# A helical minibinder against adenylosuccinate lyase

The target is adenylosuccinate lyase, possibly a single domain of it: MPPPRTLSPGWGPRTARAAAALATNELRVAYALHPVRLLTELRAPEAVPALITTLRRRLRPHDPYRRVALACVEGLGELGDPRAEPVLGDALAHPALAEAAVRALARIPRPR

The starting design is a minibinder of 63 residues: PSLIIELIRMIIADIKDMMRLVRRLRETGEFDDDPEGIAHLSLEALEEMSEIFRDMLREYESA

Co-folded model of the target and the binder:
């Protein structure tokens, strides 16, 4: 297993911006899946807004491709940012997402 | 390879698919039905994004 390495200073921001653009693409929703997961792994500043945007687009009664919505819910829980609370709350009304949304909300700090 | 490397490889493959789709739409002359879907995913932007992800792979593989 190679040791961890320090990436060049410009690598992270460029990669995160490209992944965010792909995550919010309007060509085909399936192309958002891997970028959503990458943004989560990188914990990039762009991740939370991009995942919220992508998830909102998937909150519909008969979403035929739920893997992207699930990846967004799981990623937002992993990232733990309170900005995601409203869209995760909306996800509770969707049976395919509800269990994941409960788990994600439990990982987000609540303001007092 | 780490999960990040696997994800980057899959994204590069997806970008190639997206570029093929954009080229076919342009060849068929269906621009009038497309503008909101393709407007921010031009071939030039897709190529630039692919280069960014390939650069990342090269940095990991040189370790």

The binder lays two helices against the target. On the first, I4, L7, I8 and I11 cover a target patch formed by H34, P35, R37, L38 and E41, while M18 reaches target L22, N25, L27 and Y31. On the second, M49, I52, F53 and M56 follow the target helix from W11 to L22.

Every structure and binding outcome here is computed, not measured. Each candidate is made from the incumbent, the best design so far, and compared with it.

## The rim of the interface

The first candidate changes L to R at position 3, A to D at position 39 and L to F at position 41, and computed binding goes up. R3 adds a salt bridge to the leucine's packing against target E41, although it lies near the like-charged target R37. F41 still meets target N25, and position 39 has no steady partner. The salt bridge may help, but no mutation is isolated. All three carry forward.

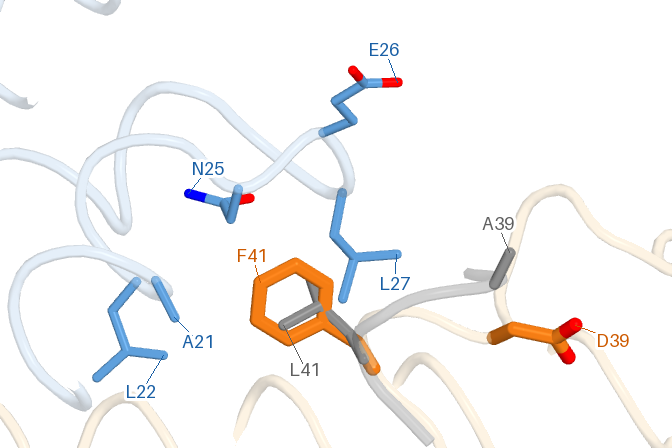
L to F at position 41 and A to D at position 39 near target N25 and L27, with old side chains gray, new ones orange and target residues blue. Only one of the repeated predictions is pictured each time, with dashes for its possible hydrogen bonds; the description keeps to bonds found in a majority of the models.

With R to I at position 3, M to A at position 10 and M to I at position 56, predicted affinity holds level. I3 touches target E41 with neither the salt bridge nor the nearby charge conflict, and A10 still reaches target H34. I56 trades target L42 for target L7. The incumbent stays.

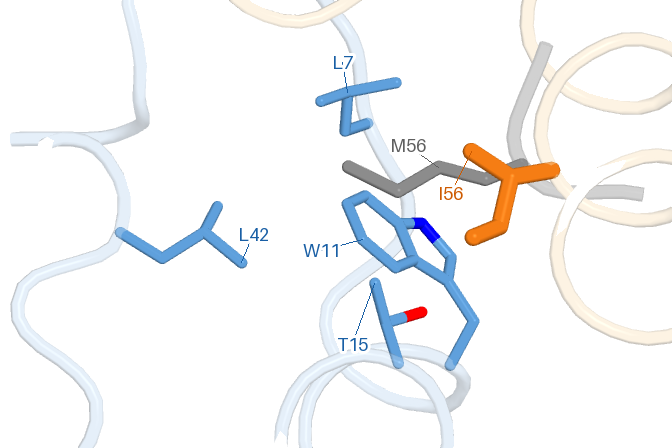
M to I at position 56 with target L7, W11, T15 and L42.

## The loop around target Y31 and the neighboring helices

M to Q at position 18 is favored by the calculation. Methionine lies against target L22, N25, L27 and Y31, whereas glutamine sits against R28 and Y31. An amide plausibly suits these polar loop side chains better than a greasy thioether does. Elsewhere, binder I8 and the backbone of binder M56 engage target W11. Q18 joins the incumbent.

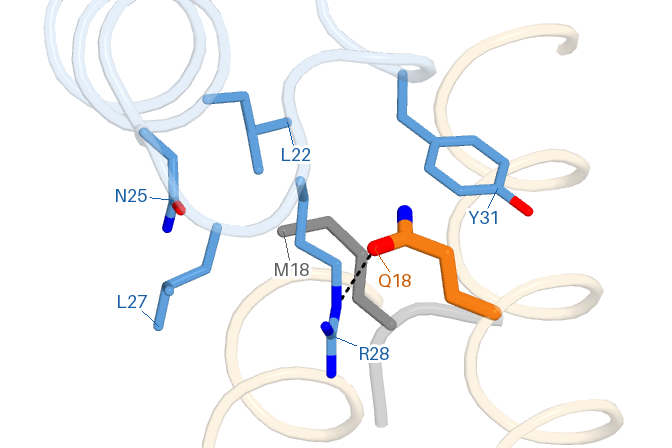
M to Q at position 18 with target L22, L27, R28 and Y31.

Predicted affinity decreases with I to F at position 4, V to W at position 22 and S to A at position 62. F4 adds target W11 and E41 to the isoleucine's partners, L38 and L42. W22 only grazes target R28, and A62 loses a faint touch on target R5. The contacts leave the decline unexplained, and the mutations are dropped.

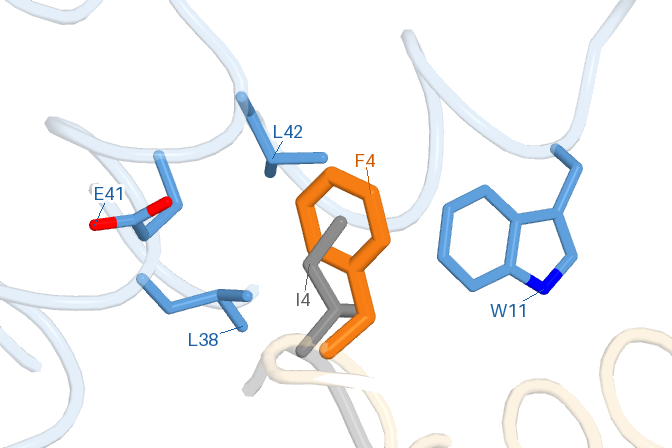
I to F at position 4 with target W11, L38, E41 and L42.

Combining D to E at position 17, Q to M at position 18 and H to Y at position 40 is predicted to diminish binding. E17 leans on target Y31, Y40 brushes target E26, and M18 returns to target L22 and L27. The pose shifts, and binder I8 leaves target W11. This fits a preference for glutamine at 18, which the incumbent retains.

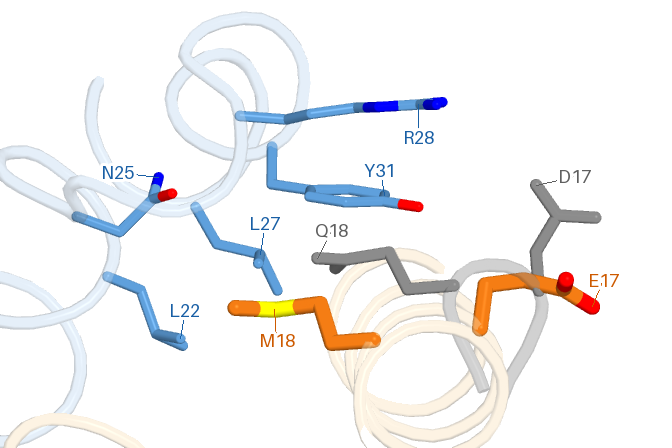
Q to M at position 18 and D to E at position 17 near target L22, L27 and Y31.

For I to P at position 8, I to Q at position 52 and A to V at position 63, computed binding goes down. P8 keeps target L38 but loses W11, Q52 remains marginal, and V63 adds target R5. Proline lacks a backbone hydrogen-bond donor and may distort the first helix. None is kept.

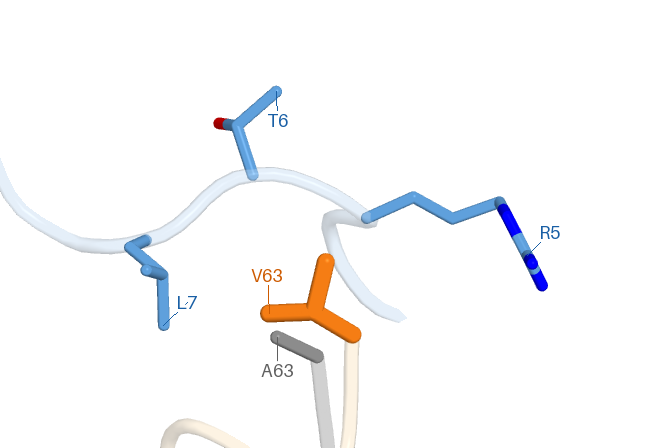
A to V at position 63 with target R5, T6 and L7.

The calculation disfavors I to M at position 11, I to T at position 15 and Q to L at position 18. M11 extends to target A19 and L22, T15 stays peripheral, and L18 adds target L27. Meanwhile, the binder's I8 and M56 backbone both let go of target W11. Extra local packing may be coming at the expense of fit elsewhere, and the incumbent stands.

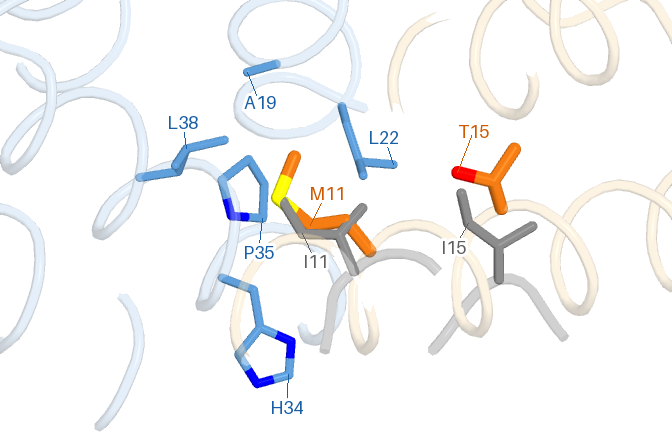
I to M at position 11 and I to T at position 15 near target A19, L22, H34 and L38.

With R to Q at position 3, D to A at position 14 and S to K at position 42, predicted affinity decreases sharply. Q3 hardly reaches target E41, and K42 finds no steady partner. A14 forfeits the aspartate's hydrogen bond to target H34 and most of its contact with Y31. That loss is a plausible cause, though not an isolated one. The candidate is discarded.

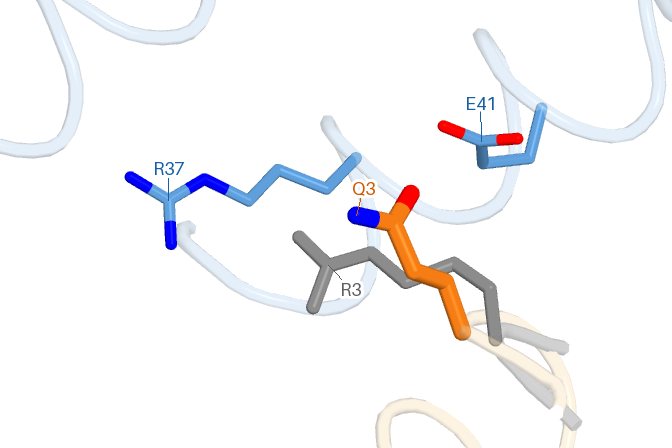
R to Q at position 3 with target R37 and E41.

M to A at position 10, taken alone, leaves computed binding unchanged. Alanine still touches target H34, so the long side chain appears dispensable. The incumbent keeps M10.

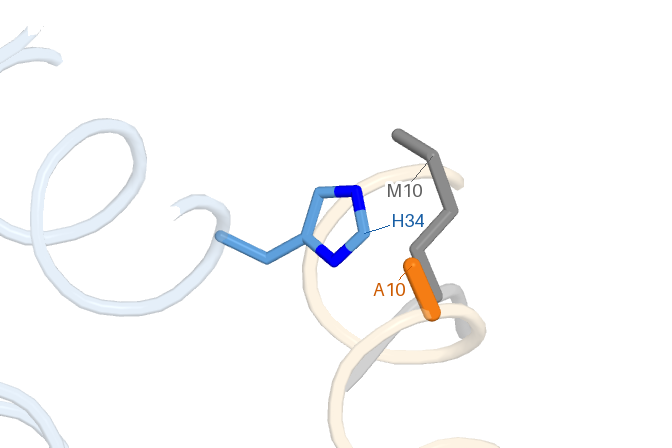
M to A at position 10 with target H34.

The calculation is indifferent to L to S at position 46. Serine turns a glancing contact with target R28 into a hydrogen bond, which may merely replace one with water. L46 remains.

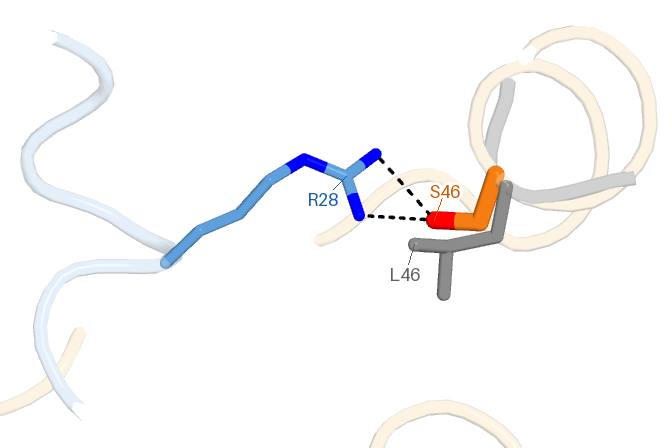
L to S at position 46 with target R28.

## The two helical faces

Changing F to Y at position 53, E to A at position 59 and Y to L at position 60 is predicted to diminish binding greatly. Y53 retains target L22 but loses A18 and A19, and the pose moves. A59 gives up a salt bridge to target R14, while L60 keeps target L7 and W11. A hydroxyl may fit poorly on the nonpolar surface beneath position 53, but the blame cannot be separated. All three are dropped.

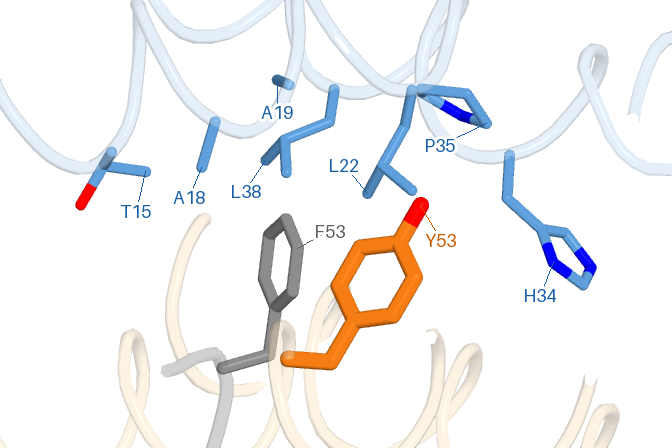
F to Y at position 53 with target A18, A19, L22 and L38.

Computed binding goes down steeply for R to N at position 3, I to G at position 11 and Q to W at position 18. N3 hydrogen-bonds to target E41, and W18 spreads across the target from L22 to Y31. G11, however, abandons target H34, P35 and L38, probably leaving a cavity and loosening the helix. The incumbent is retained.

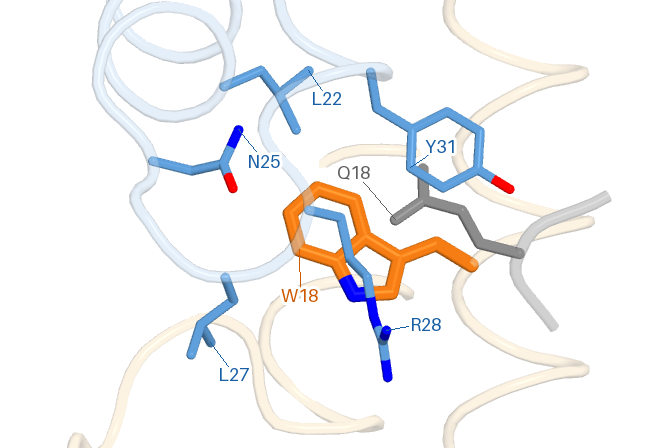
Q to W at position 18 with target L22, N25, L27, R28 and Y31.

R to Y at position 3, I to N at position 4 and I to M at position 15 are together strongly disfavored by the calculation. Y3 rests on target E41 and M15 on target L22, but N4 no longer covers target L38 and L42. A polar amide is likely a poor partner for those leucines. Nothing carries forward.

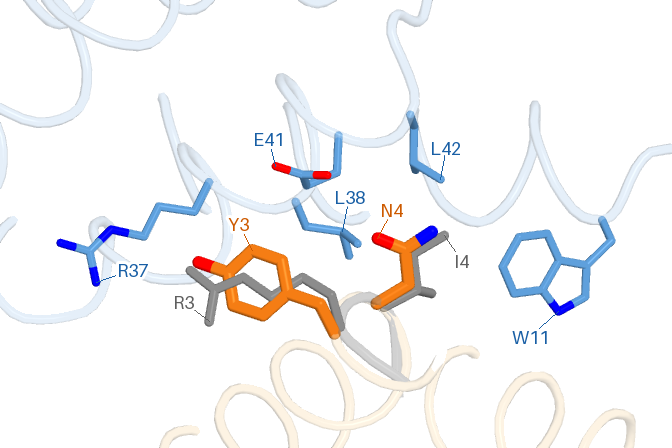
I to N at position 4 and R to Y at position 3 near target R37, L38, E41 and L42.

## The binder's C-terminal end and target W11

Predicted affinity is about the same with M to V at position 10 and M to Y at position 56. V10 maintains contact with target H34. Y56 keeps target T15 and exchanges W11 and R14 for L7, suggesting that this region accepts more than one arrangement. The incumbent is unchanged.

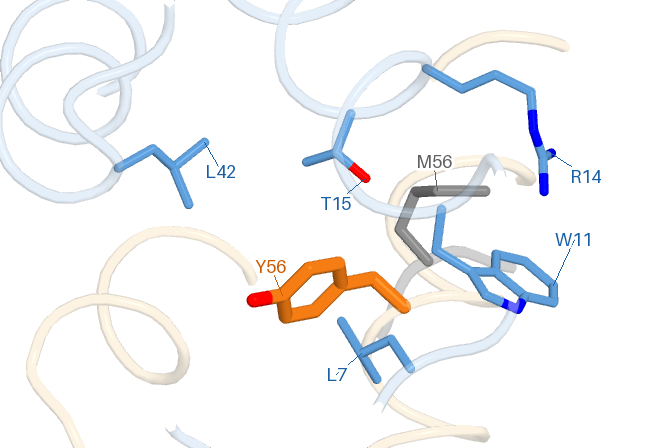
M to Y at position 56 with target L7, W11, R14 and T15.

Y to I at position 60 makes no clear difference to computed binding. Isoleucine loses target L7 but stays on W11, so an aromatic ring seems unnecessary. Y60 is kept.

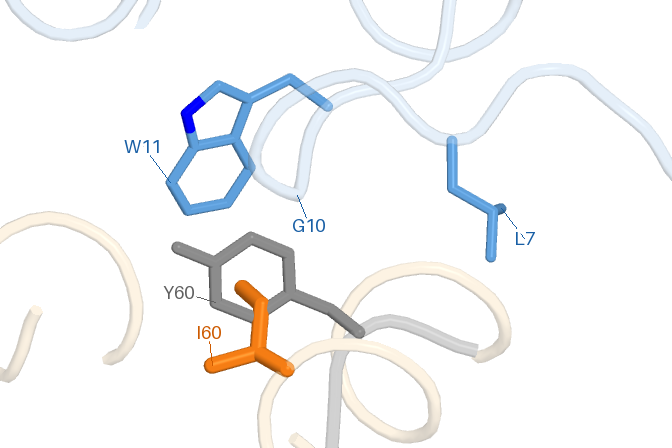
Y to I at position 60 with target L7, G10 and W11.

E to P at position 59 is neutral in the calculation. Proline sheds the glutamate's packing on target L7 and W11, its hydrogen bonds to S8 and its salt bridge to R14. These rim contacts may be worth little, or new packing by binder I15, L21 and F41 may compensate. E59 stays.

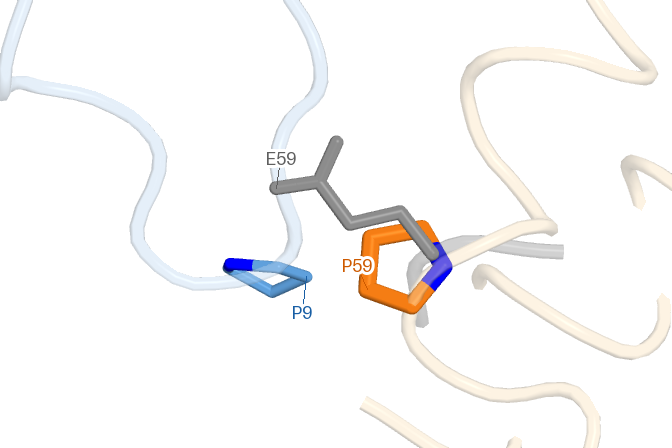
E to P at position 59 near target P9, with the old binder laid onto the new pose.

With E to Q at position 59, predicted affinity neither rises nor falls appreciably. Glutamine keeps only target W11, again suggesting that the charge is optional. The mutation is not adopted.

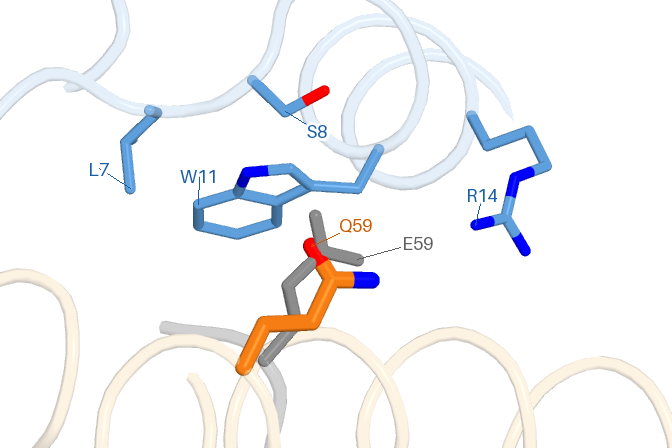
E to Q at position 59 with target L7, S8, W11 and R14.

Pairing D to E at position 17 with M to L at position 56 is predicted to boost binding. E17, like the aspartate, just skims target Y31. L56 preserves the backbone hydrogen bond to target W11 and the packing on R14 and T15, though it no longer packs on W11. The contacts offer no clear explanation; glutamate's greater helix propensity or leucine's lower flexibility may contribute. Both are adopted.

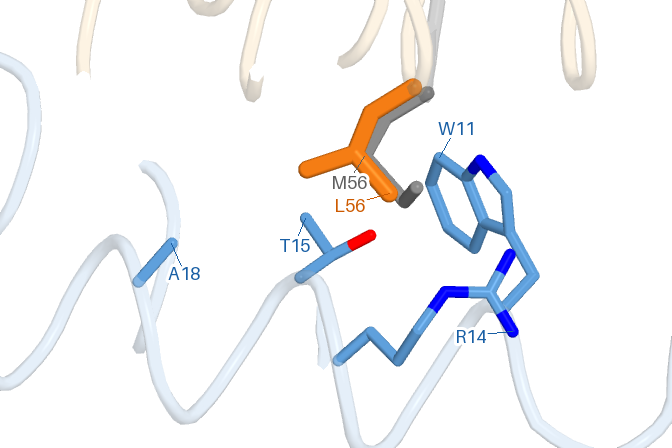
M to L at position 56 with target W11, R14, T15 and A18.

## The complex as a whole

This last candidate is the best overall, carrying R3, E17, Q18, D39, F41 and L56. Its predicted affinity is far above that of the start, and its interface is modelled with confidence.

The final sequence is: PSRIIELIRMIIADIKEQMRLVRRLRETGEFDDDPEGIDHFSLEALEEMSEIFRDLLREYESA

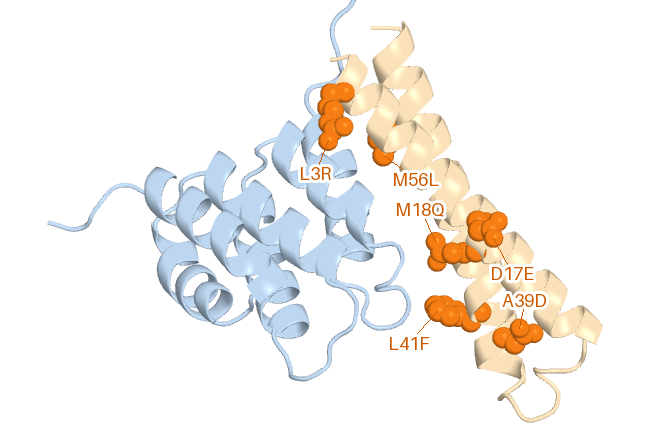
The whole final complex, with the target pale blue, the binder pale orange and side chains that differ from the start as orange spheres.

The predictions favor a nonpolar core with polar partners along the target's loop. Binder I4, L7, I8 and I11 supply aliphatic side chains around target L38, while M49 and F53 cover target L22 and L56 rests on target R14 and T15. At the loop, binder D14 hydrogen-bonds to target H34 and Q18 to target R28. Glutamine at 18 is the only improvement traced to a single mutation. Arginine at 3 belongs to a favored combination, while positions 10, 46, 59 and 60 tolerate the substitutions tried.

The calculations argue against hydrophobic residues at 18 and, on the evidence of combined mutations only, against asparagine or phenylalanine at 4, proline at 8, glycine or methionine at 11, alanine at 14 and tyrosine at 53. They favor preserving the core and matching the local polarity over simply adding contacts.